The target is the lipoprotein-releasing system ATP-binding protein from Streptomyces, or possibly one domain of it.

Target sequence: MARGEVRFEGRLLADLDDEELSELRRERFGFVFQYGELLPELTVEENTALPLRLAGQRKKEAHAAAGEVLGRLGLADLGERRPSQVSGGQSQRIAVARALVHRPAVVFADEPTGSLDSSNATAVLDEFLTLARSQGTAVVLVTHDSEVADRADSRYTMRDGSLSAQVREVS

Starting minibinder sequence: SLNLIIMSEGDKEMALLYLKTKRDVLQADADELEKNGKSKRSKETLKHIKAKLKETEKRIKELEAAQ

All structures and outcomes here come from a structure prediction model, and no binding was measured.

The first round changes two residues in the binder's first helix, glutamate 13 to alanine and tyrosine 18 to valine. Predicted binding is unchanged, so the starting design remains the baseline, the best design so far. Ala13 only grazes target Val6, against which the glutamate rested. Valine keeps the tyrosine's contacts with target Phe108 and Val142, but gives up Phe31, Met158 and the hydrogen bond to Asp110. The binder shifts and finds new packing through its Ile6 and Leu17, which may compensate.

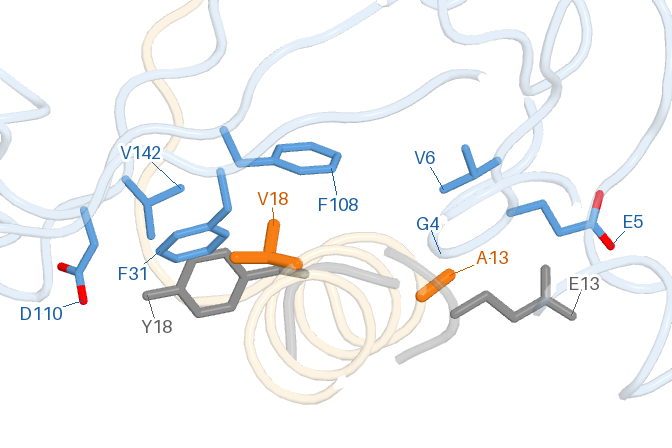
Tyrosine 18 to valine and glutamate 13 to alanine near target Val6, Phe31, Phe108, Asp110 and Val142, with old side chains gray, new ones orange and target residues blue. Throughout, dashed lines are the polar contacts of just the one model drawn; the text follows the consensus of the predictions, so the two can differ.

Round 2 changes leucine 2 to glycine, in the N-terminal loop, and glutamate 32 to tryptophan, in the first helix. The pair is predicted to be advantageous and becomes the baseline. Glycine abandons the leucine's contact with target Leu129. Glu32 lay against target Leu39 and Leu50, whereas tryptophan packs against Leu39, Glu41 and Leu42. A broad ring plausibly suits this leucine-rich surface better than a carboxylate, although neither replacement is tested alone.

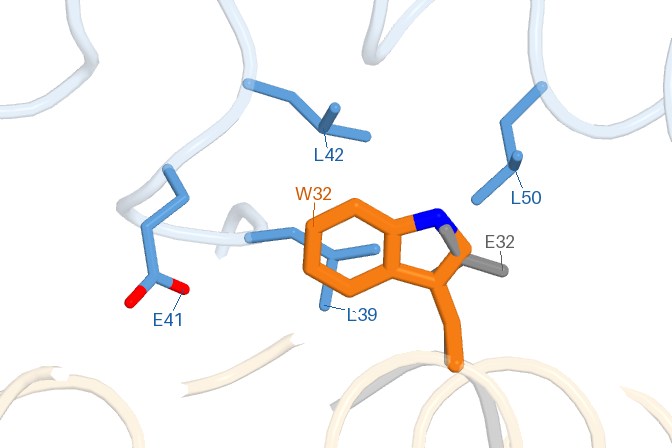
Glutamate 32 to tryptophan, with target Leu39, Glu41, Leu42 and Leu50.

Round 3 combines isoleucine 5 to valine in the binder's strand, arginine 23 to glutamate in the first helix and threonine 45 to isoleucine in the second. Predicted binding stays level, and none is kept. Valine loses the packing against target Val106, while Ile45 settles onto target Pro40. Glu23 removes a positive charge from beside target Arg25 but forms no lasting contact. In the shifted pose, these gains and losses may cancel.

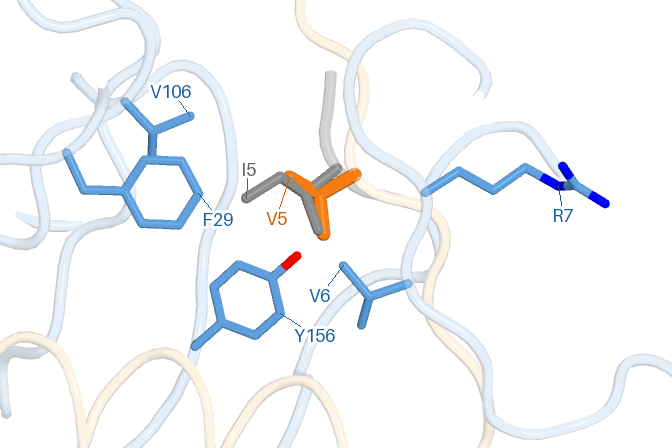
Isoleucine 5 to valine, with target Val6, Arg7, Phe29, Val106 and Tyr156.

In round 4, methionine 7 to phenylalanine, just after the strand, accompanies tyrosine 18 to asparagine. Predicted binding is reduced, and the baseline stands. Phe7 keeps target Tyr156 but loses Val6. Of the tyrosine's target partners, Asn18 retains only Phe108, and as the binder moves, its Lys22 loses a salt bridge to target Asp110. Since valine was tolerated at position 18, a polar amide among hydrophobic residues is a likelier problem than the missing ring, though Phe7 may contribute.

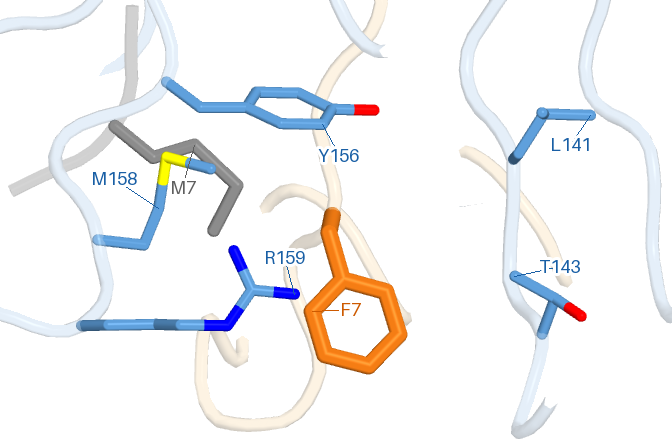
Methionine 7 to phenylalanine near target Leu141, Tyr156 and Met158, with the old binder laid onto the new pose.

Round 5 introduces leucine 4 to aspartate in the strand, leucine 33 to isoleucine in the first helix and lysine 52 to methionine in the second. The set is predicted to be tolerated and is not carried forward. Leu4 only brushed target Ser154, so little is lost when aspartate makes no steady contact. Isoleucine, as large and hydrophobic as leucine, preserves the packing on target Leu39, and position 52 stays at the fringe of target Glu37.

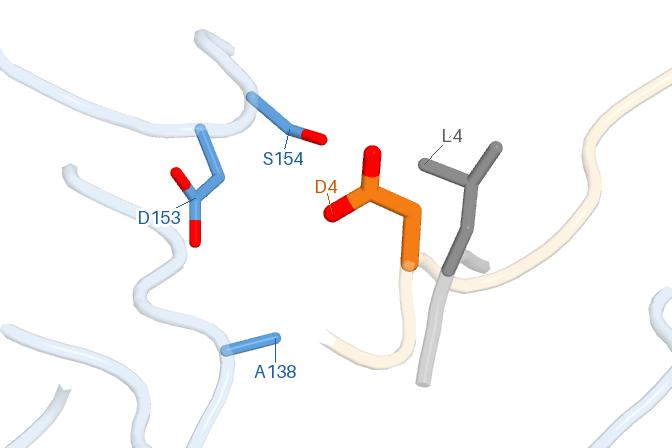
Leucine 4 to aspartate, with target Ala138, Asp153 and Ser154.

Round 6 changes aspartate 11 to arginine, in the loop before the first helix, and alanine 15 to glycine and aspartate 29 to serine within that helix. Together they are predicted to be damaging and are discarded. Arg11 gains only a glancing contact with target Gly4. Glycine loses the alanine's packing on target Leu163 and tends to destabilize helices. Serine forfeits the salt bridge to target Arg98 and most of the contact with Leu39. Either loss could outweigh the new bonds from binder His48 and Lys52 to target Glu37.

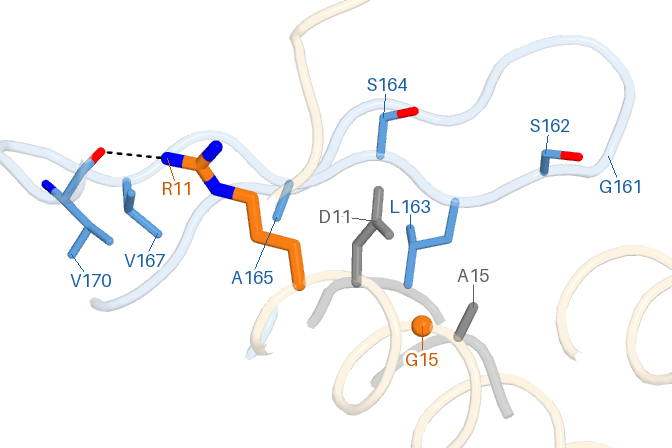
Aspartate 11 to arginine and alanine 15 to glycine, with target Gly161, Ser162, Leu163 and Ser164.

With histidine 48 to leucine in the second helix and alanine 66 to leucine near the C-terminus, round 7 leaves predicted binding unchanged and the baseline in place. Either residue at position 48 merely skims target Glu37, and position 66 has no stable contact. The leucines apparently find nothing to pack against.

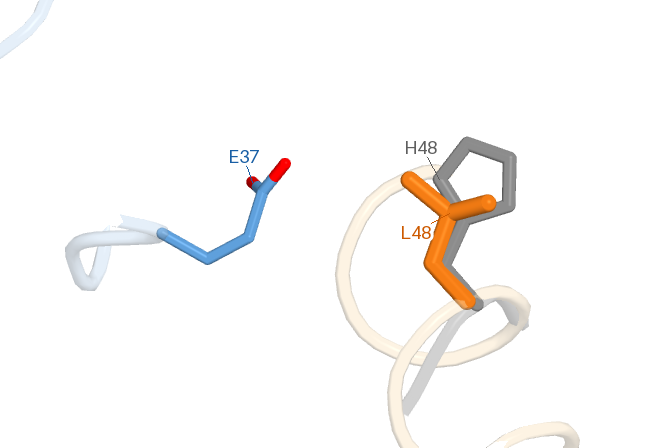
Histidine 48 to leucine, with target Glu37.

Round 8 makes two replacements in the first helix, glutamate 13 to leucine and leucine 33 to tryptophan. Predicted binding is sharply reduced, and both are dropped. Leu13 still meets target Val6 but loses the glutamate's hydrogen bond to that residue's backbone and its contact with Gly4. Trp33 adds target Pro40 to the existing Leu39 contact, yet binder Asp29 comes away from Leu39. Because alanine is tolerated at position 13, the lost hydrogen bond seems an insufficient explanation, and crowding by the tryptophan is plausible.

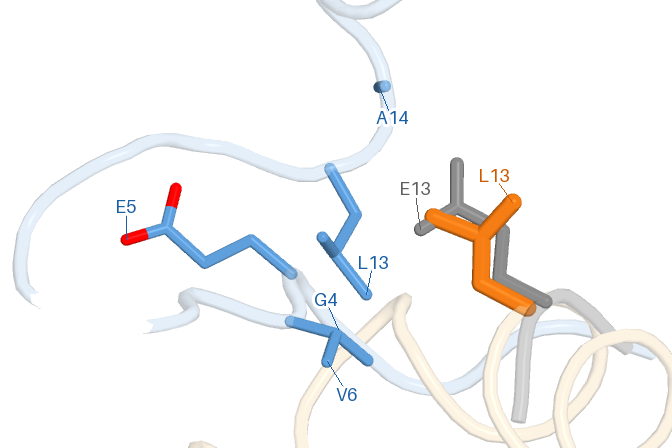
Glutamate 13 to leucine, with target Gly4, Glu5, Val6, Leu13 and Ala14.

Round 9 pairs isoleucine 5 to leucine with leucine 63 to phenylalanine, late in the second helix. Both are predicted to be tolerated, and the baseline is retained. Position 63 stays off the interface. In place of the isoleucine's contact with target Val106, Leu5 packs against Val140 and Tyr156 and forms backbone hydrogen bonds with Val139 and Leu141. The contacts do not explain why this strand pairing brings no gain.

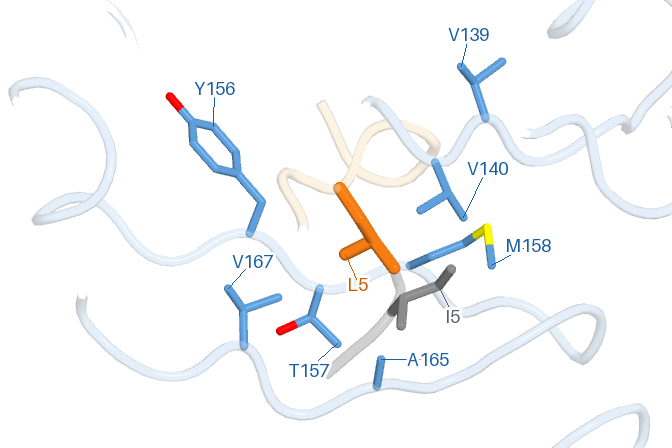
Isoleucine 5 to leucine near target Val139, Val140 and Tyr156, with the old binder laid onto the new pose.

Round 10 brings glycine 10 to glutamate in the loop, with threonine 21 to alanine and aspartate 29 to tyrosine in the first helix. Predicted binding holds steady, and none is adopted. Position 10 makes no lasting contact, and Ala21 keeps target Phe108 but loses Phe31. In a shifted pose, Tyr29 exchanges the salt bridge with target Arg98 for a hydrogen bond and packs against Leu39, Leu50 and Arg98. The negative charge thus seems dispensable when another side chain engages the arginine.

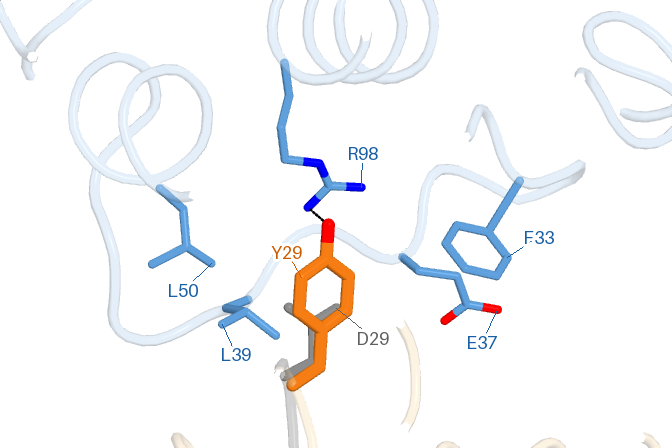
Aspartate 29 to tyrosine, with target Phe33, Leu39, Leu50 and Arg98.

In round 11, lysine 22 to isoleucine and valine 25 to isoleucine, both midway along the first helix, are predicted to be severely damaging and are set aside. In the baseline, Lys22 lies across target Phe31 and Phe33 and forms a salt bridge with Asp110, while Val25 rests on Phe33. The variant cannot be placed reliably, so its contacts are unknown. Isoleucine cannot supply the lysine's reach or charge, which may matter, but added bulk at position 25 could also be responsible.

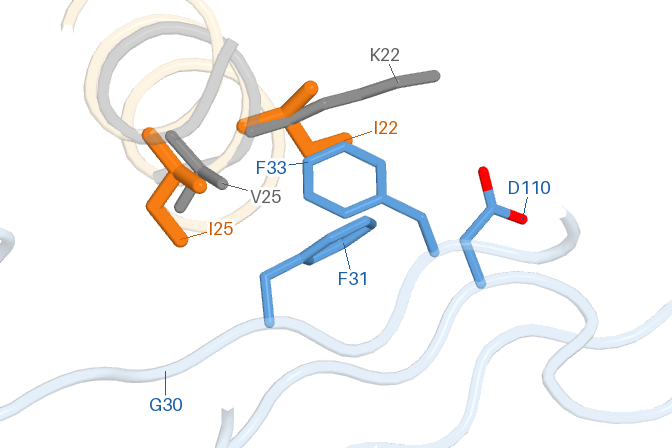
Lysine 22 to isoleucine and valine 25 to isoleucine, with target Gly30, Phe31, Phe33 and Asp110.

Round 12 changes leucine 4 to methionine, serine 8 to tyrosine in the loop after the strand, and glutamate 13 to alanine. There is no appreciable change in predicted binding, so the baseline continues. Met4, like the leucine, only skirts the target, and position 8 has no steady partner. Although the pose moves, Ala13 fits against target Gly4, Glu5 and Val6, again suggesting that the glutamate's hydrogen bond is optional.

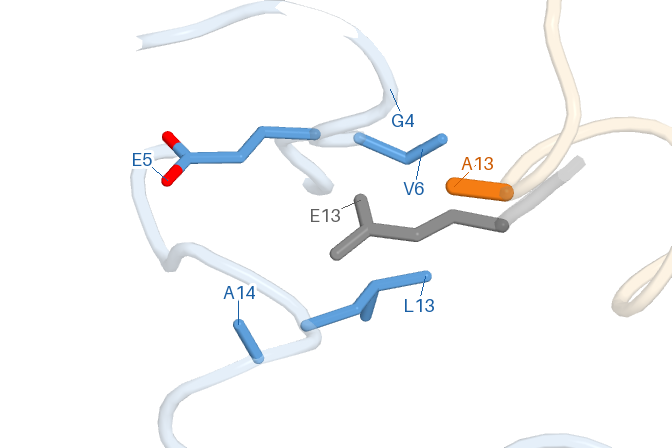
Glutamate 13 to alanine, with target Gly4, Glu5 and Val6.

Round 13 combines methionine 14 to lysine, early in the first helix, with threonine 21 to alanine. Predicted binding is greatly reduced, and neither is kept. Met14 nestled among target Val6, Phe108 and Tyr156, whereas lysine holds no steady contact. The binder shifts, leaving Ala21 only loosely against target Arg25, Phe31 and Phe108. As Ala21 was tolerated in round 10, the likelier cause is the cost of putting a charge in the methionine's hydrophobic site.

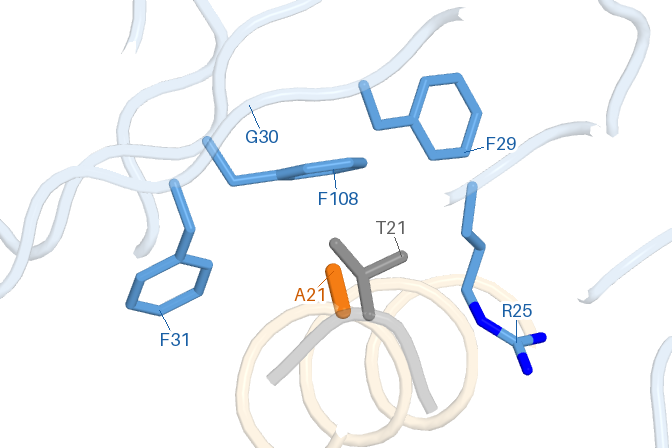
Threonine 21 to alanine, with target Arg25, Phe29, Phe31 and Phe108.

Round 14 alters the first helix with arginine 23 to tyrosine, leucine 26 to methionine and leucine 33 to phenylalanine. The combination is predicted to be strongly damaging, leaving the baseline as it was. Tyr23 removes the like charge near target Arg25 without finding a partner, and Met26 keeps the leucine's contact with target Phe33. Binder Phe33 reaches target Glu41 as well as Leu39, but the pose shifts, binder Trp32 leaves Leu39, and binder Lys38 loses its backbone hydrogen bond to Glu41. As in round 8, an aromatic ring at position 33 may displace its neighbors.

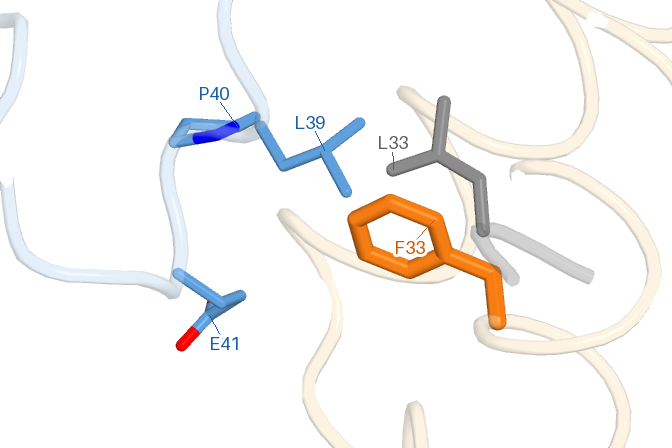
Leucine 33 to phenylalanine, with target Leu39, Pro40 and Glu41.

Serine 8 to lysine, threonine 21 to alanine and tryptophan 32 to tyrosine make up round 15. They reduce predicted binding and are not retained. Position 8 again lacks a stable contact, and Ala21 loses target Phe31 while keeping Phe108. Tyr32 holds target Leu39 and Leu42 but trades Glu41 for Leu50. The smaller ring may cover this patch less well, though the contacts do not single out a cause.

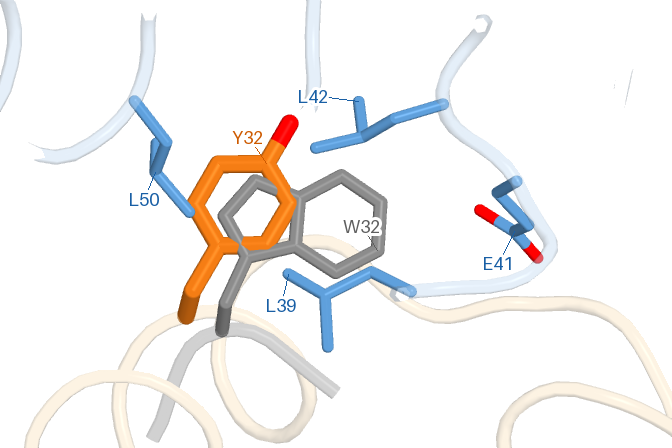
Tryptophan 32 to tyrosine, with target Leu39, Glu41, Leu42 and Leu50.

Round 16 changes aspartate 11 to asparagine and, in the loop between the helices, lysine 38 to arginine. These replacements are predicted to be tolerated and do not displace the baseline. Asn11 adds only faint contact with target Gly4 and Val6. Arg38 keeps the hydrogen bond to target Glu41, as expected for a bond made through the backbone.

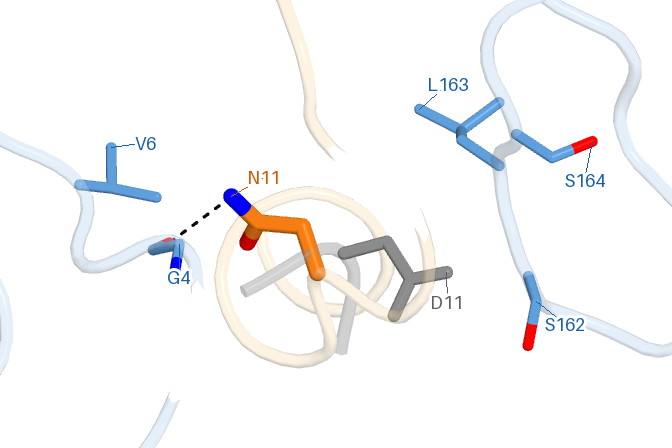
Aspartate 11 to asparagine, with target Gly4, Val6 and Leu163.

Round 17 combines isoleucine 5 to tyrosine, serine 8 to asparagine and threonine 21 to valine. Predicted binding is improved, and all three enter the baseline. Tyr5 leaves target Val106 for Ala138, Val140 and Tyr156, and its backbone pairs with Val139 and Leu141. Binder Leu4 and Met7 also gain packing, while Asn8 just brushes target Tyr156. Valine swaps the threonine's hydroxyl for a methyl group and adds target Arg25 and Phe29 to its contacts with Phe31 and Phe108. Leu5 gave similar strand pairing without benefit, so the aromatic ring, the more hydrophobic position 21, or both may account for the gain.

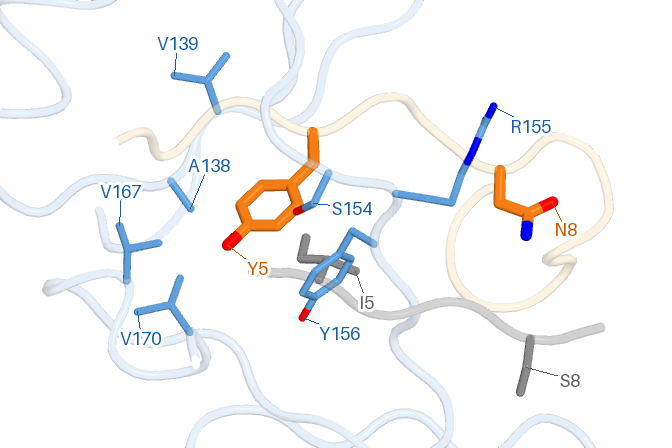
Isoleucine 5 to tyrosine and serine 8 to asparagine near target Ala138, Val139 and Tyr156, with the old binder laid onto the new pose.

Round 18 changes leucine 4 to alanine, isoleucine 6 to valine and methionine 7 to leucine, in and just after the strand. The set is predicted to be advantageous and forms the new baseline. Ala4 sheds the leucine's packing on target Leu129, Val139, Leu141, Arg151 and Ala152 but keeps its backbone hydrogen bond to Asp153. Binder Val6 loses target Leu141 and Ala152, retaining Ala149. Leu7 gives up target Phe108 but preserves the packing on Val140 and Val142 and the backbone pairing with Leu141. These losses do not explain the gain, although smaller side chains may let the strand sit more comfortably.

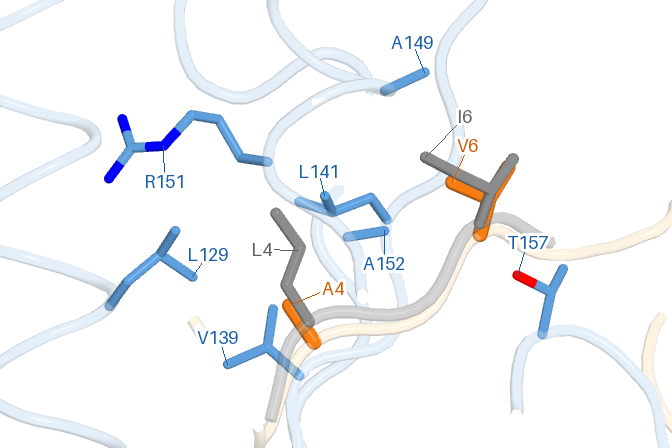
Leucine 4 to alanine and isoleucine 6 to valine, with target Leu129, Val139, Leu141, Ala149 and Ala152.

Round 19 introduces glycine 10 to tryptophan, aspartate 29 to isoleucine and threonine 45 to aspartate. Predicted binding is markedly reduced, and the baseline is kept. Trp10 only grazes target Met158, and Asp45 stays on target Pro40. Ile29 keeps target Leu39 but cannot bond with Arg98, and binder Lys38 and Ser42 lose contacts with target Glu41. The result fits the serine and tyrosine variants in suggesting that position 29 should engage Arg98, though the other replacements may share the responsibility.

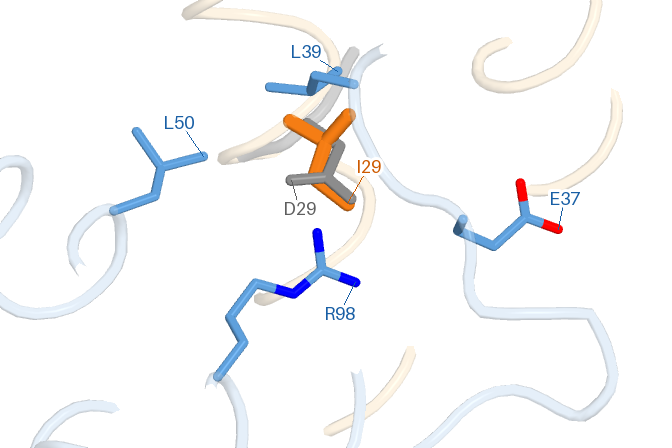
Aspartate 29 to isoleucine, with target Glu37, Leu39, Leu50 and Arg98.

The best design overall is that of round 18, which carries the replacements from rounds 2, 17 and 18. Its predicted binding is greatly improved over the start, and its interface is modelled with confidence.

Final sequence: SGNAYVLNEGDKEMALLYLKVKRDVLQADADWLEKNGKSKRSKETLKHIKAKLKETEKRIKELEAAQ

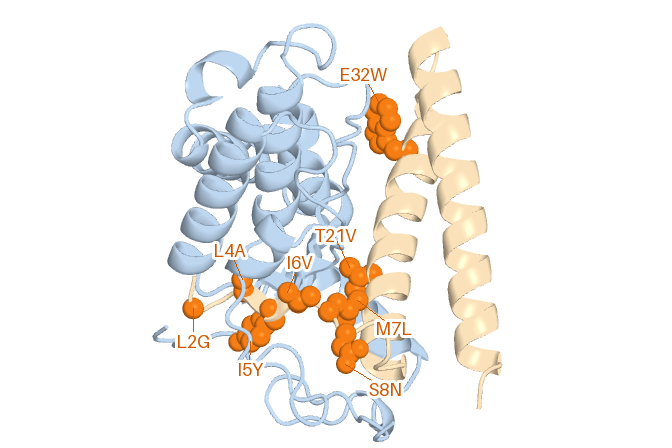
The whole final complex, with the target pale blue, the binder pale orange and side chains that differ from the start as orange spheres.

Because replacements always come in groups, the preferences of single positions remain inferences. The predictions favor a binder strand that pairs with the backbone of target Val139, Leu141 and Asp153, with small side chains at positions 4 and 6, tyrosine at 5 and leucine at 7. Along the first helix, they favor hydrophobic residues at 14, 17, 18 and 21 over the target surface around Phe29, Phe31 and Phe108. Lys22 supplies both packing and a charge for target Asp110, and aliphatic residues at 25 and 26 cover target Phe33.

Farther along, the predictions favor a side chain at 29 that bonds with target Arg98, tryptophan at 32 on the patch around target Leu39, and leucine or isoleucine at 33. The turn into the second helix holds target Glu41 through hydrogen bonds from binder residues 38, 39 and 42. Added hydrophobic bulk at peripheral positions such as 48, 63 and 66 brings no predicted benefit. The predictions argue against a charge at 14, a small polar residue at 18, an aromatic ring at 33, and replacements that remove the bonds to target Asp110 from position 22 or to Arg98 from position 29.